# Designing a nanobody against a T9SS type A sorting domain-containing protein

The target is the T9SS type A sorting domain-containing protein from Flavobacteriales bacterium; the sequence shown may be one domain of it.

Target sequence, numbered sequentially: MKRTLPHLLRSVSLLSLLAISAPAFSGSGECKTTANMNVQCSRASALLQIHVGNCKKIGKVVMQITDTQGRVLYREEGKAMTGELVRRLDKGVFPRGTHTLTVVAKDFAITQRFTIE

Starting nanobody, also numbered sequentially: QVQLQESGGGLVQAGGSLRLSCAASGNIGIIIQIGWYRQAPGKERELVAGILALGETLYADSVKGRFTISRDNAKNTVYLQMNSLKPEDTAVYYCAVDIFNDDSDDVSYDYWGQGTQVTVSS

Predicted complex (target, then binder):
Amino acid sequence: MKRTLPHLLRSVSLLSLLAISAPAFSGSGECKTTANMNVQCSRASALLQIHVGNCKKIGKVVMQITDTQGRVLYREEGKAMTGELVRRLDKGVFPRGTHTLTVVAKDFAITQRFTIE
Amino acid sequence: QVQLQESGGGLVQAGGSLRLSCAASGNIGIIIQIGWYRQAPGKERELVAGILALGETLYADSVKGRFTISRDNAKNTVYLQMNSLKPEDTAVYYCAVDIFNDDSDDVSYDYWGQGTQVTVSS
Repeated sequence: MKRTLPHLLRSVSLLSLLAISAPAFSGSGECKTTANMNVQCSRASALLQIHVGNCKKIGKVVMQITDTQGRVLYREEGKAMTGELVRRLDKGVFPRGTHTLTVVAKDFAITQRFTIE
Repeated sequence: QVQLQESGGGLVQAGGSLRLSCAASGNIGIIIQIGWYRQAPGKERELVAGILALGETLYADSVKGRFTISRDNAKNTVYLQMNSLKPEDTAVYYCAVDIFNDDSDDVSYDYWGQGTQVTVSS
């Protein structure tokens, strides 16, 4: 059985049409910073906005959102062809409560908790 | 390739304790998530406890406060300490890992152990 984790959805998402495709030109010879991630989950917006930045191309990437009980509520696998990955998700498909966003790529792994009110 | 070997299951009286072990071997790589799942007769498989890529632990509500997941990186082994066991904890327990794949068309792949039976008598 190749894939059997509970709540792994069949959503193989195309990288969003909203993804920023322009390369981040931040120094061709050296990348000195770790990846960063910003998660915006405003009560005034229907959107959960995710921005991952890296000074090198991100490449292959897994992004998933889990609840505190370990259920995977969202999973996306793909490629980011620049150093930036932007996603805008419908906040309404997620239950209220605390969640953990996990992003794993070849050169970094990063997590961030956020709460849907 | 990764192989997972569970151990530590068995028969125990209610209120007792067991410690499950999952030894991982092979080219482990970057772990997205590793943890323990269980399936009782007639029920769907459920996550019991997990460890995310950066070490955050997650627990099913039914086991919080009674079960503890931990990892020994030197031994590539994940443990589930199960205390205050109840008959409803009776199930086959599986270790599973989701590993980031850098080298092929798939972005990640998962491996499962064969399962170990835990039976809690009343």

All structures and binding effects described here are computed predictions; nothing has been measured.

## CDR3 and its neighbors over the target's strands

Step 1 tests V107G in CDR3. It seems that the V107G variant binds the target less strongly than the baseline, as far as the prediction can tell, so the baseline stays. In the baseline, the binder's Val107 sits against the target's Val62 and Glu77. With glycine there, the model no longer places this part of the interface reliably. A likely reason is that glycine has no side chain with which to replace valine's nonpolar contact.

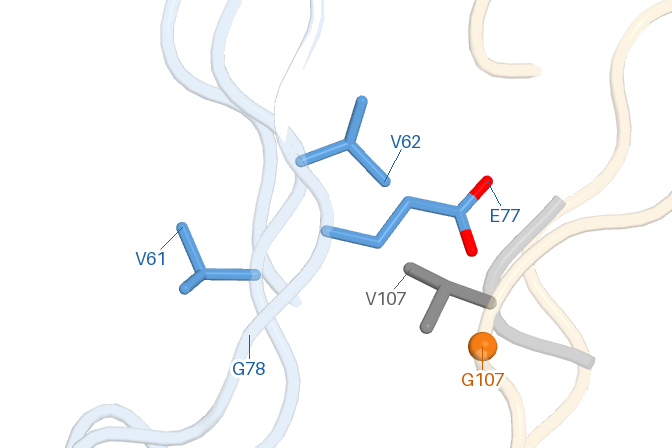
Close-up of V107G, with the old side chain in gray, the new one in orange and target residues including Val62 and Glu77 in blue. In every panel, a dashed line is a polar contact in that particular model; the text counts only contacts that most of the models share.

Step 2 combines L52R in CDR2 with D98G in CDR3. When introduced into this binder together, L52R and D98G are predicted to impair binding to the target, and the baseline is kept. Leu52 rests on the target's Thr100, while Asp98 forms a salt bridge with the target's Arg75. Neither replacement gets a dependable placement in the model. Glycine cannot carry Asp98's negative charge, which may contribute, but the pair does not show how much each mutation costs.

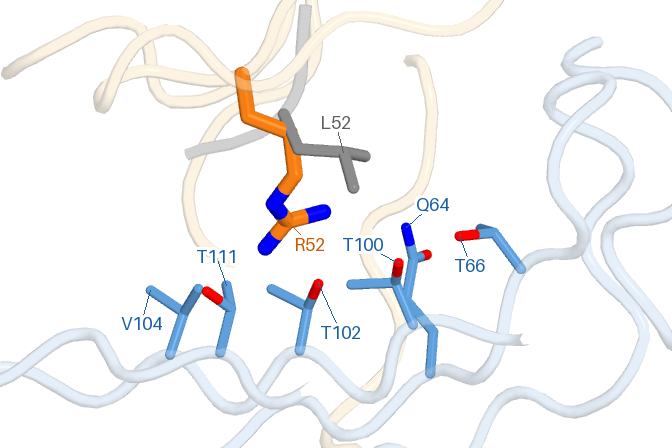
Close-up of L52R, laid onto the baseline's pose, with target residues including Thr100 and Val104.

Step 3 turns to F100V, again in CDR3. Following F100V, the complex with the target is predicted to be less stable, and the mutation is not carried forward. The baseline's Phe100 lies across the target's Lys60, Val62, Val104, Ala105 and Lys106, a largely nonpolar patch edged by lysines. The valine variant has no well-defined position there. Valine is still nonpolar but much smaller, so it probably covers this surface less well.

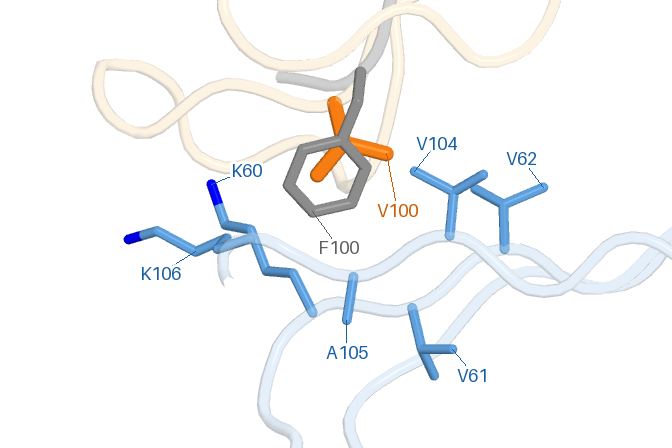
Close-up of F100V beside the target's Lys60, Val62, Val104, Ala105 and Lys106.

Step 4 places an acid at the same position with F100D. It seems that the F100D variant binds the target less strongly than the baseline, according to the model, and Phe100 remains. The aspartate would face the same patch, with Lys60 and Lys106 close by, yet the model finds no reliable arrangement for it. The nearby positive charges do not appear to make up for the lost nonpolar surface, presumably because a short, charged side chain suits Val62, Val104 and Ala105 poorly.

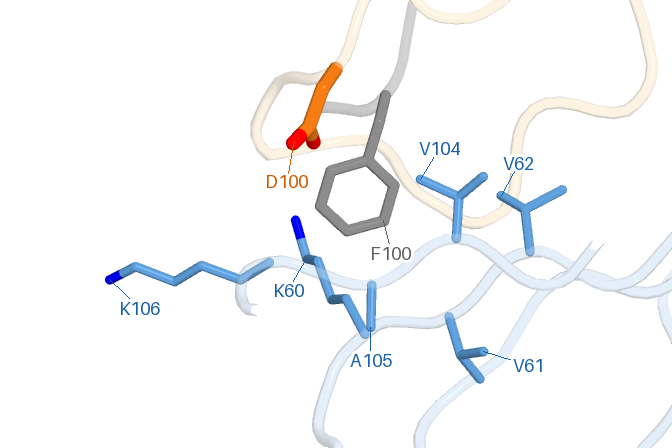
Close-up of F100D, laid onto the baseline's pose, with target residues including Lys60, Val62 and Val104.

Step 5 pairs I32T in CDR1 with N101D in CDR3. When introduced into this binder, the pair is predicted to impair binding to the target, so neither mutation is kept. Ile32 packs against the target's Val62 and Val104, whereas Asn101 has only a marginal contact with Lys60. Both new residues are poorly defined in the model. Threonine is more polar than isoleucine and may suit the valines less well, but the two effects cannot be separated.

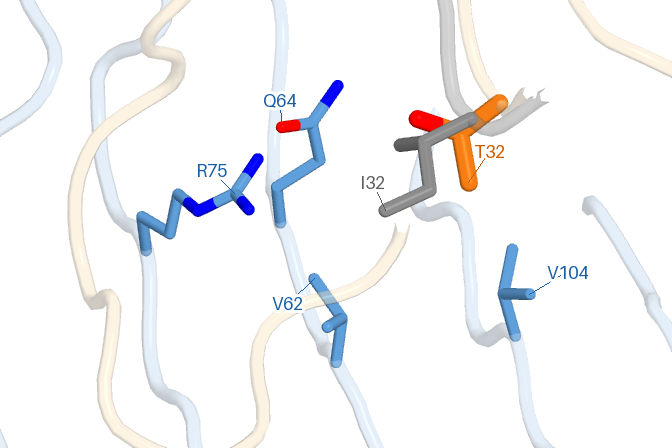
Close-up of I32T, laid onto the baseline's pose, with target residues including Val62 and Val104.

Step 6 tries F100L. Following F100L, the complex with the target is predicted to be more stable, and this variant becomes the new baseline. Leu100 keeps the contacts with the target's Lys60, Ala105 and Lys106, gives up those with Val62 and Val104, and gains Val61. Nearby, the binder's Val107 shifts from Val62 to Gly78. Leucine may be a better compromise in size here: bulkier than valine, less so than phenylalanine, and still fully nonpolar.

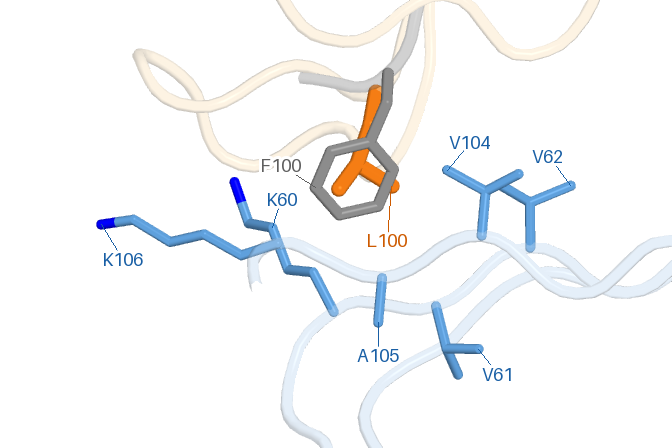
Close-up of F100L beside the target's Lys60, Val61, Ala105 and Lys106.

Step 7 makes the mutation Y109T, near the end of CDR3. It seems that the Y109T variant binds the target more strongly than the baseline, in the prediction, and it is carried forward. Neither Tyr109 nor Thr109 holds a lasting contact with the target. Elsewhere, Leu100 loses its contact with Lys106, and the backbone of Asp106 loses its hydrogen bond to Lys60. The contacts therefore do not explain the gain.

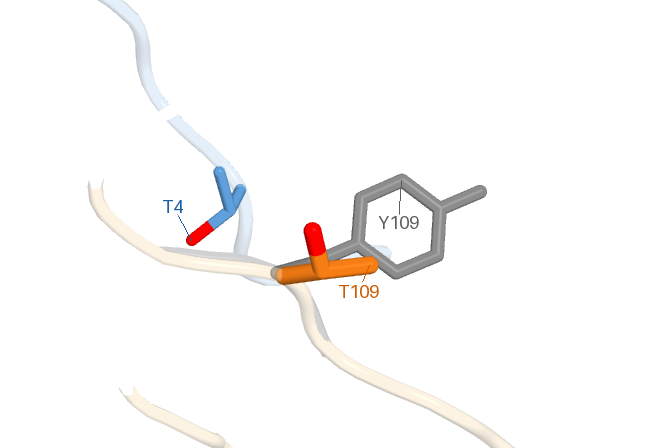
Close-up of Y109T, with the old binder laid onto the new pose and the target's Thr4 shown.

## CDR2 along the threonines and Arg113

Step 8 removes a side chain in CDR2 with E56G. When introduced into this binder, E56G is predicted to impair binding to the target severely, and the baseline stands. Glu56 hydrogen-bonds to and packs against the target's Thr100, and it forms a salt bridge with Arg113. Gly56 keeps no lasting contact, and neighboring Leu58 also lets go of Thr68. The loss of a negative charge opposite Arg113 is a plausible main cause.

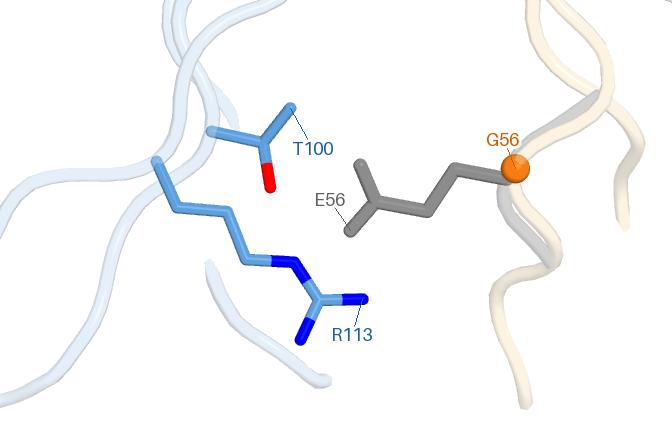
Close-up of E56G beside the target's Thr100 and Arg113.

Step 9 introduces L58K, also in CDR2. Following L58K, the complex with the target is predicted to be more stable, and lysine joins the baseline. Leu58 packs against the target's Thr68 and Gly70. Lys58 keeps both contacts and adds hydrogen bonds to the backbone of Asp67 and to Thr100. The backbone hydrogen bond from the binder's Asp106 to Lys60 also returns. Lysine probably helps because its long chain can still pack while its charged end finds polar partners.

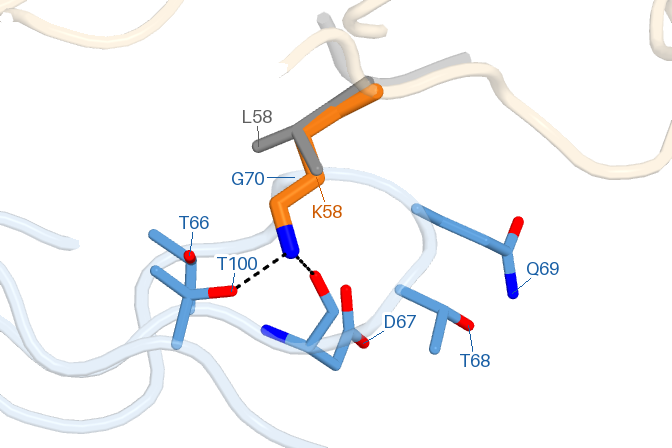
Close-up of L58K beside the target's Asp67, Thr68, Gly70 and Thr100.

Step 10 joins A53P in CDR2 with S108D in CDR3. It seems that the variant carrying both binds the target far less strongly than the baseline, by the model's estimate, and both are dropped. Ala53 only brushes the target's Thr102, Val104 and Ala109, whereas Ser108 hydrogen-bonds to Arg75 and Glu77. The model is unsure where either replacement sits. Proline can restrict the backbone and aspartate adds negative charge near Glu77, so either could be harmful; this step alone does not say which.

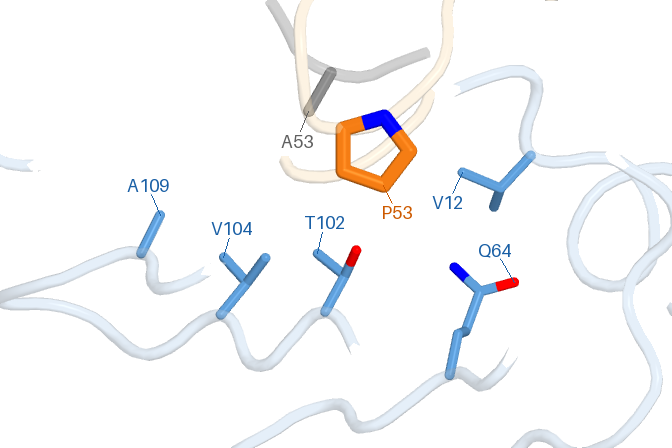
Close-up of A53P, with target residues including Thr102, Val104 and Ala109.

Step 11 changes a nonpolar CDR2 residue to an acid with L54E. When introduced into this binder, L54E is predicted to have essentially no effect on binding to the target, and the baseline keeps Leu54. Both side chains pack against the target's Ala109, Ile110 and Thr111. Glutamate's chain is apparently long enough to preserve these contacts despite its charge.

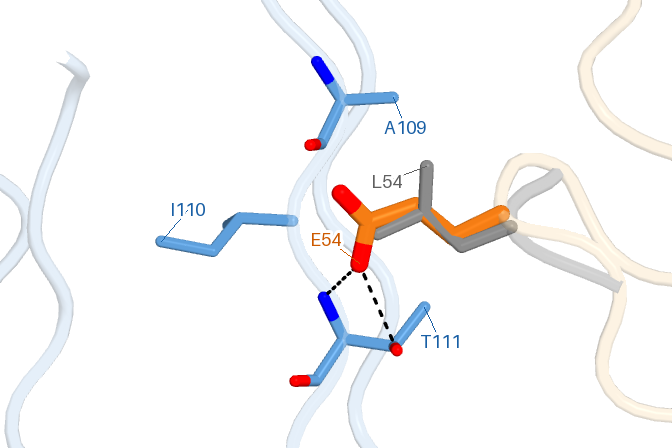
Close-up of L54E beside the target's Ala109, Ile110 and Thr111.

Step 12 returns to position 56 with E56I. Following E56I, the complex with the target is predicted to be far less stable, so Glu56 stays. The hydrogen bond to the target's Thr100 and the salt bridge with Arg113 disappear, and Ile56 packs against Thr111 instead. Contacts from Leu52 to Thr100, from Lys58 to Thr68 and from the Asp106 backbone to Lys60 are lost as well. Isoleucine supplies bulk but no charge, which suggests that filling space is not enough opposite Arg113.

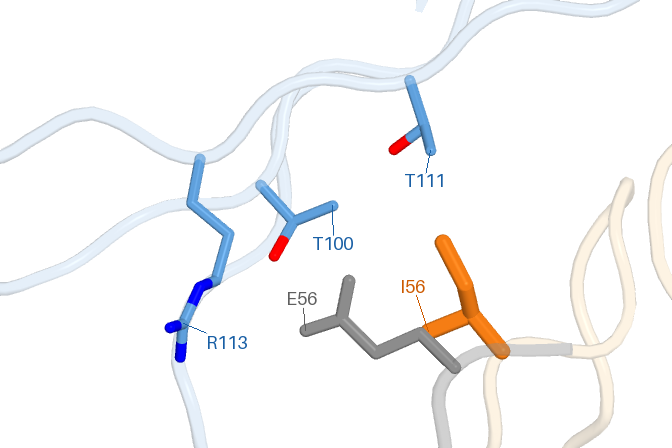
Close-up of E56I beside the target's Thr100, Thr111 and Arg113.

## CDR3 from Lys60 to Glu77

Step 13 swaps an acid for a large aromatic residue with D106Y. It seems that the D106Y variant binds the target about as strongly as the baseline, in the prediction, and it is not adopted. Asp106 reaches the target's Lys60 through a backbone hydrogen bond, and Tyr106 does the same. Since the backbone makes this contact, the side chain can probably change without much consequence.

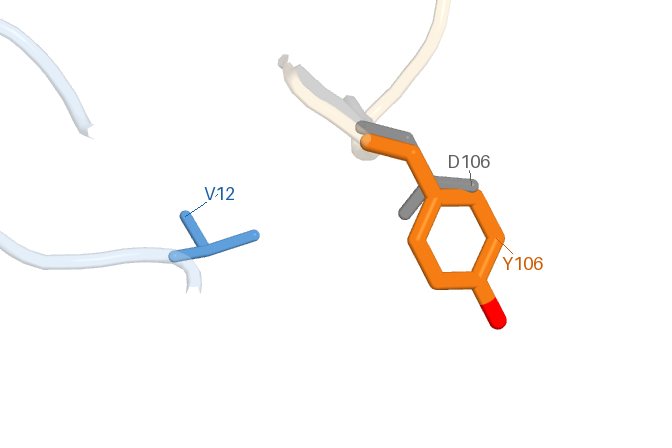
Close-up of D106Y, with the target's Val12 shown.

Step 14 tests S108D without any partner. When introduced into this binder, S108D is predicted to impair binding to the target severely, and serine is retained. Ser108 hydrogen-bonds to the target's Arg75 and Glu77, while the aspartate has no clear placement. Although Arg75 might welcome a negative charge, Glu77 would be expected to repel it, and a small neutral side chain avoids that conflict. This result also shows that S108D alone is enough to cause a large predicted loss like that of step 10.

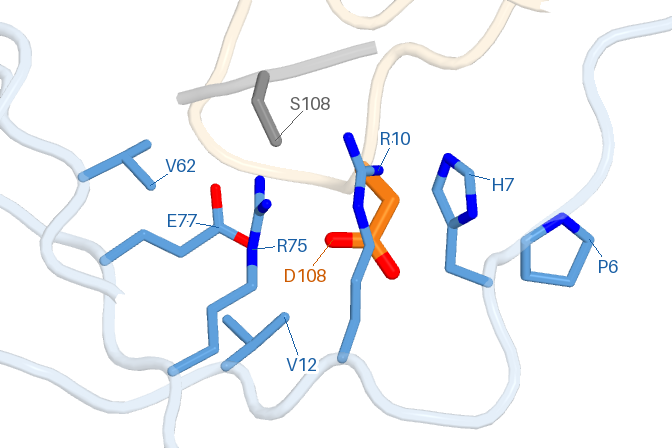
Close-up of S108D, laid onto the baseline's pose, with target residues including Arg75 and Glu77.

Step 15 puts the original aromatic residue back with L100F. Following L100F, the complex with the target is predicted to be far less stable, and Leu100 remains. Phe100 gains contacts with the target's Val62, Val104 and Lys106 but gives up Val61. The backbone hydrogen bonds from Asn101 and Asp106 to Lys60 vanish, and Val107 moves from Gly78 back to Val62. The larger ring may gain its extra packing at the expense of the loop's better-placed polar contacts.

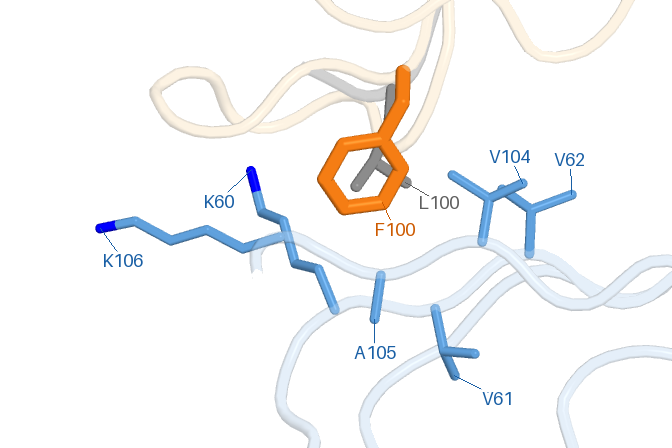
Close-up of L100F beside the target's Lys60, Val61, Val62, Val104, Ala105 and Lys106.

## CDR1, CDR2 and the end of CDR3

Step 16 examines Q33P in CDR1. It seems that the Q33P variant binds the target far less strongly than the baseline, judging by the model, and Gln33 is kept. Gln33 hydrogen-bonds to the target's Gln64. Proline's side chain cannot form such a bond, which probably matters here, and the model gives the variant no dependable position.

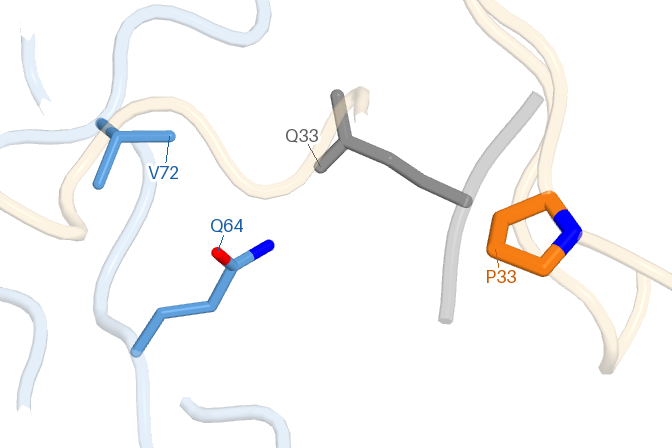
Close-up of Q33P, laid onto the baseline's pose, with the target's Gln64 and Val72.

Step 17 combines L54E in CDR2 with D110T near the end of CDR3. When introduced into this binder, the two mutations together are predicted to improve binding to the target, and both enter the baseline. Glu54 keeps the contacts of Leu54 with the target's Ala109, Ile110 and Thr111. Asp110 has no lasting contact in the baseline, whereas Thr110 packs against Met1. Because L54E alone makes little difference in step 11, D110T may account for much of the gain, but it is not tested alone and the two could act together.

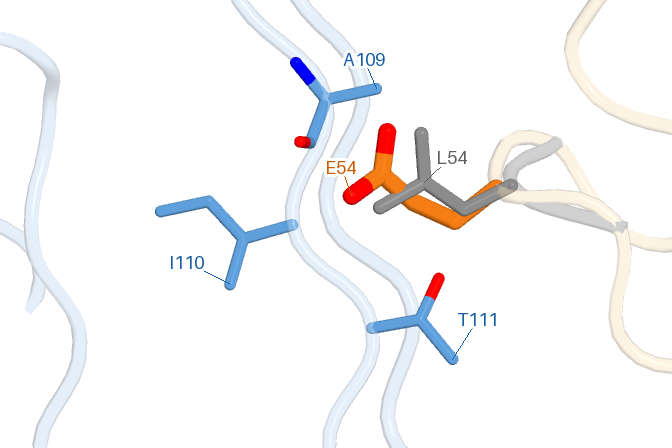
Close-up of L54E beside the target's Ala109, Ile110 and Thr111.

## The resulting binder and what this target wants

The best design overall is the one from step 17, carrying L54E, L58K, F100L, Y109T and D110T. It is predicted to bind far more strongly than the starting nanobody, with a confidently modelled interface.

Final nanobody sequence: QVQLQESGGGLVQAGGSLRLSCAASGNIGIIIQIGWYRQAPGKERELVAGILAEGETKYADSVKGRFTISRDNAKNTVYLQMNSLKPEDTAVYYCAVDILNDDSDDVSTTYWGQGTQVTVSS

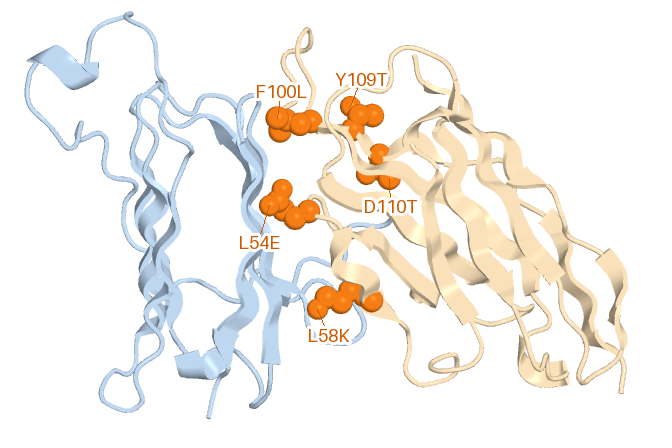
The whole final complex, with the target in pale blue, the binder in pale orange and the side chains that differ from the start as orange spheres.

The predictions favor a binder that meets this target with nonpolar side chains at its center and well-matched polar ones around them. At position 100, a medium-sized nonpolar residue is preferred: leucine does better than phenylalanine, while valine and aspartate both do worse than phenylalanine. Broader packing is not automatically better. Val107 also appears worth keeping, since glycine weakens the predicted complex.

In CDR2, position 56 calls for glutamate, which pairs with the target's Arg113 and contacts Thr100; neither glycine nor isoleucine replaces it. Position 58 favors lysine, which packs and hydrogen-bonds at once. Position 54 tolerates either leucine or glutamate.

Gln33 and Ser108 look best left alone. Proline at 33 loses the hydrogen bond to Gln64, and an acid at 108 is poorly tolerated near Glu77. Position 106 is more permissive, as its contact with Lys60 comes from the backbone.

Other lessons are less certain. Threonine at 109 helps without a visible contact to explain it, and threonine at 110 is supported only alongside L54E. Ile32, Leu52 and Asp98 are sensible to keep for their contacts, but their replacements were tested only in pairs, so the cost of each change remains open.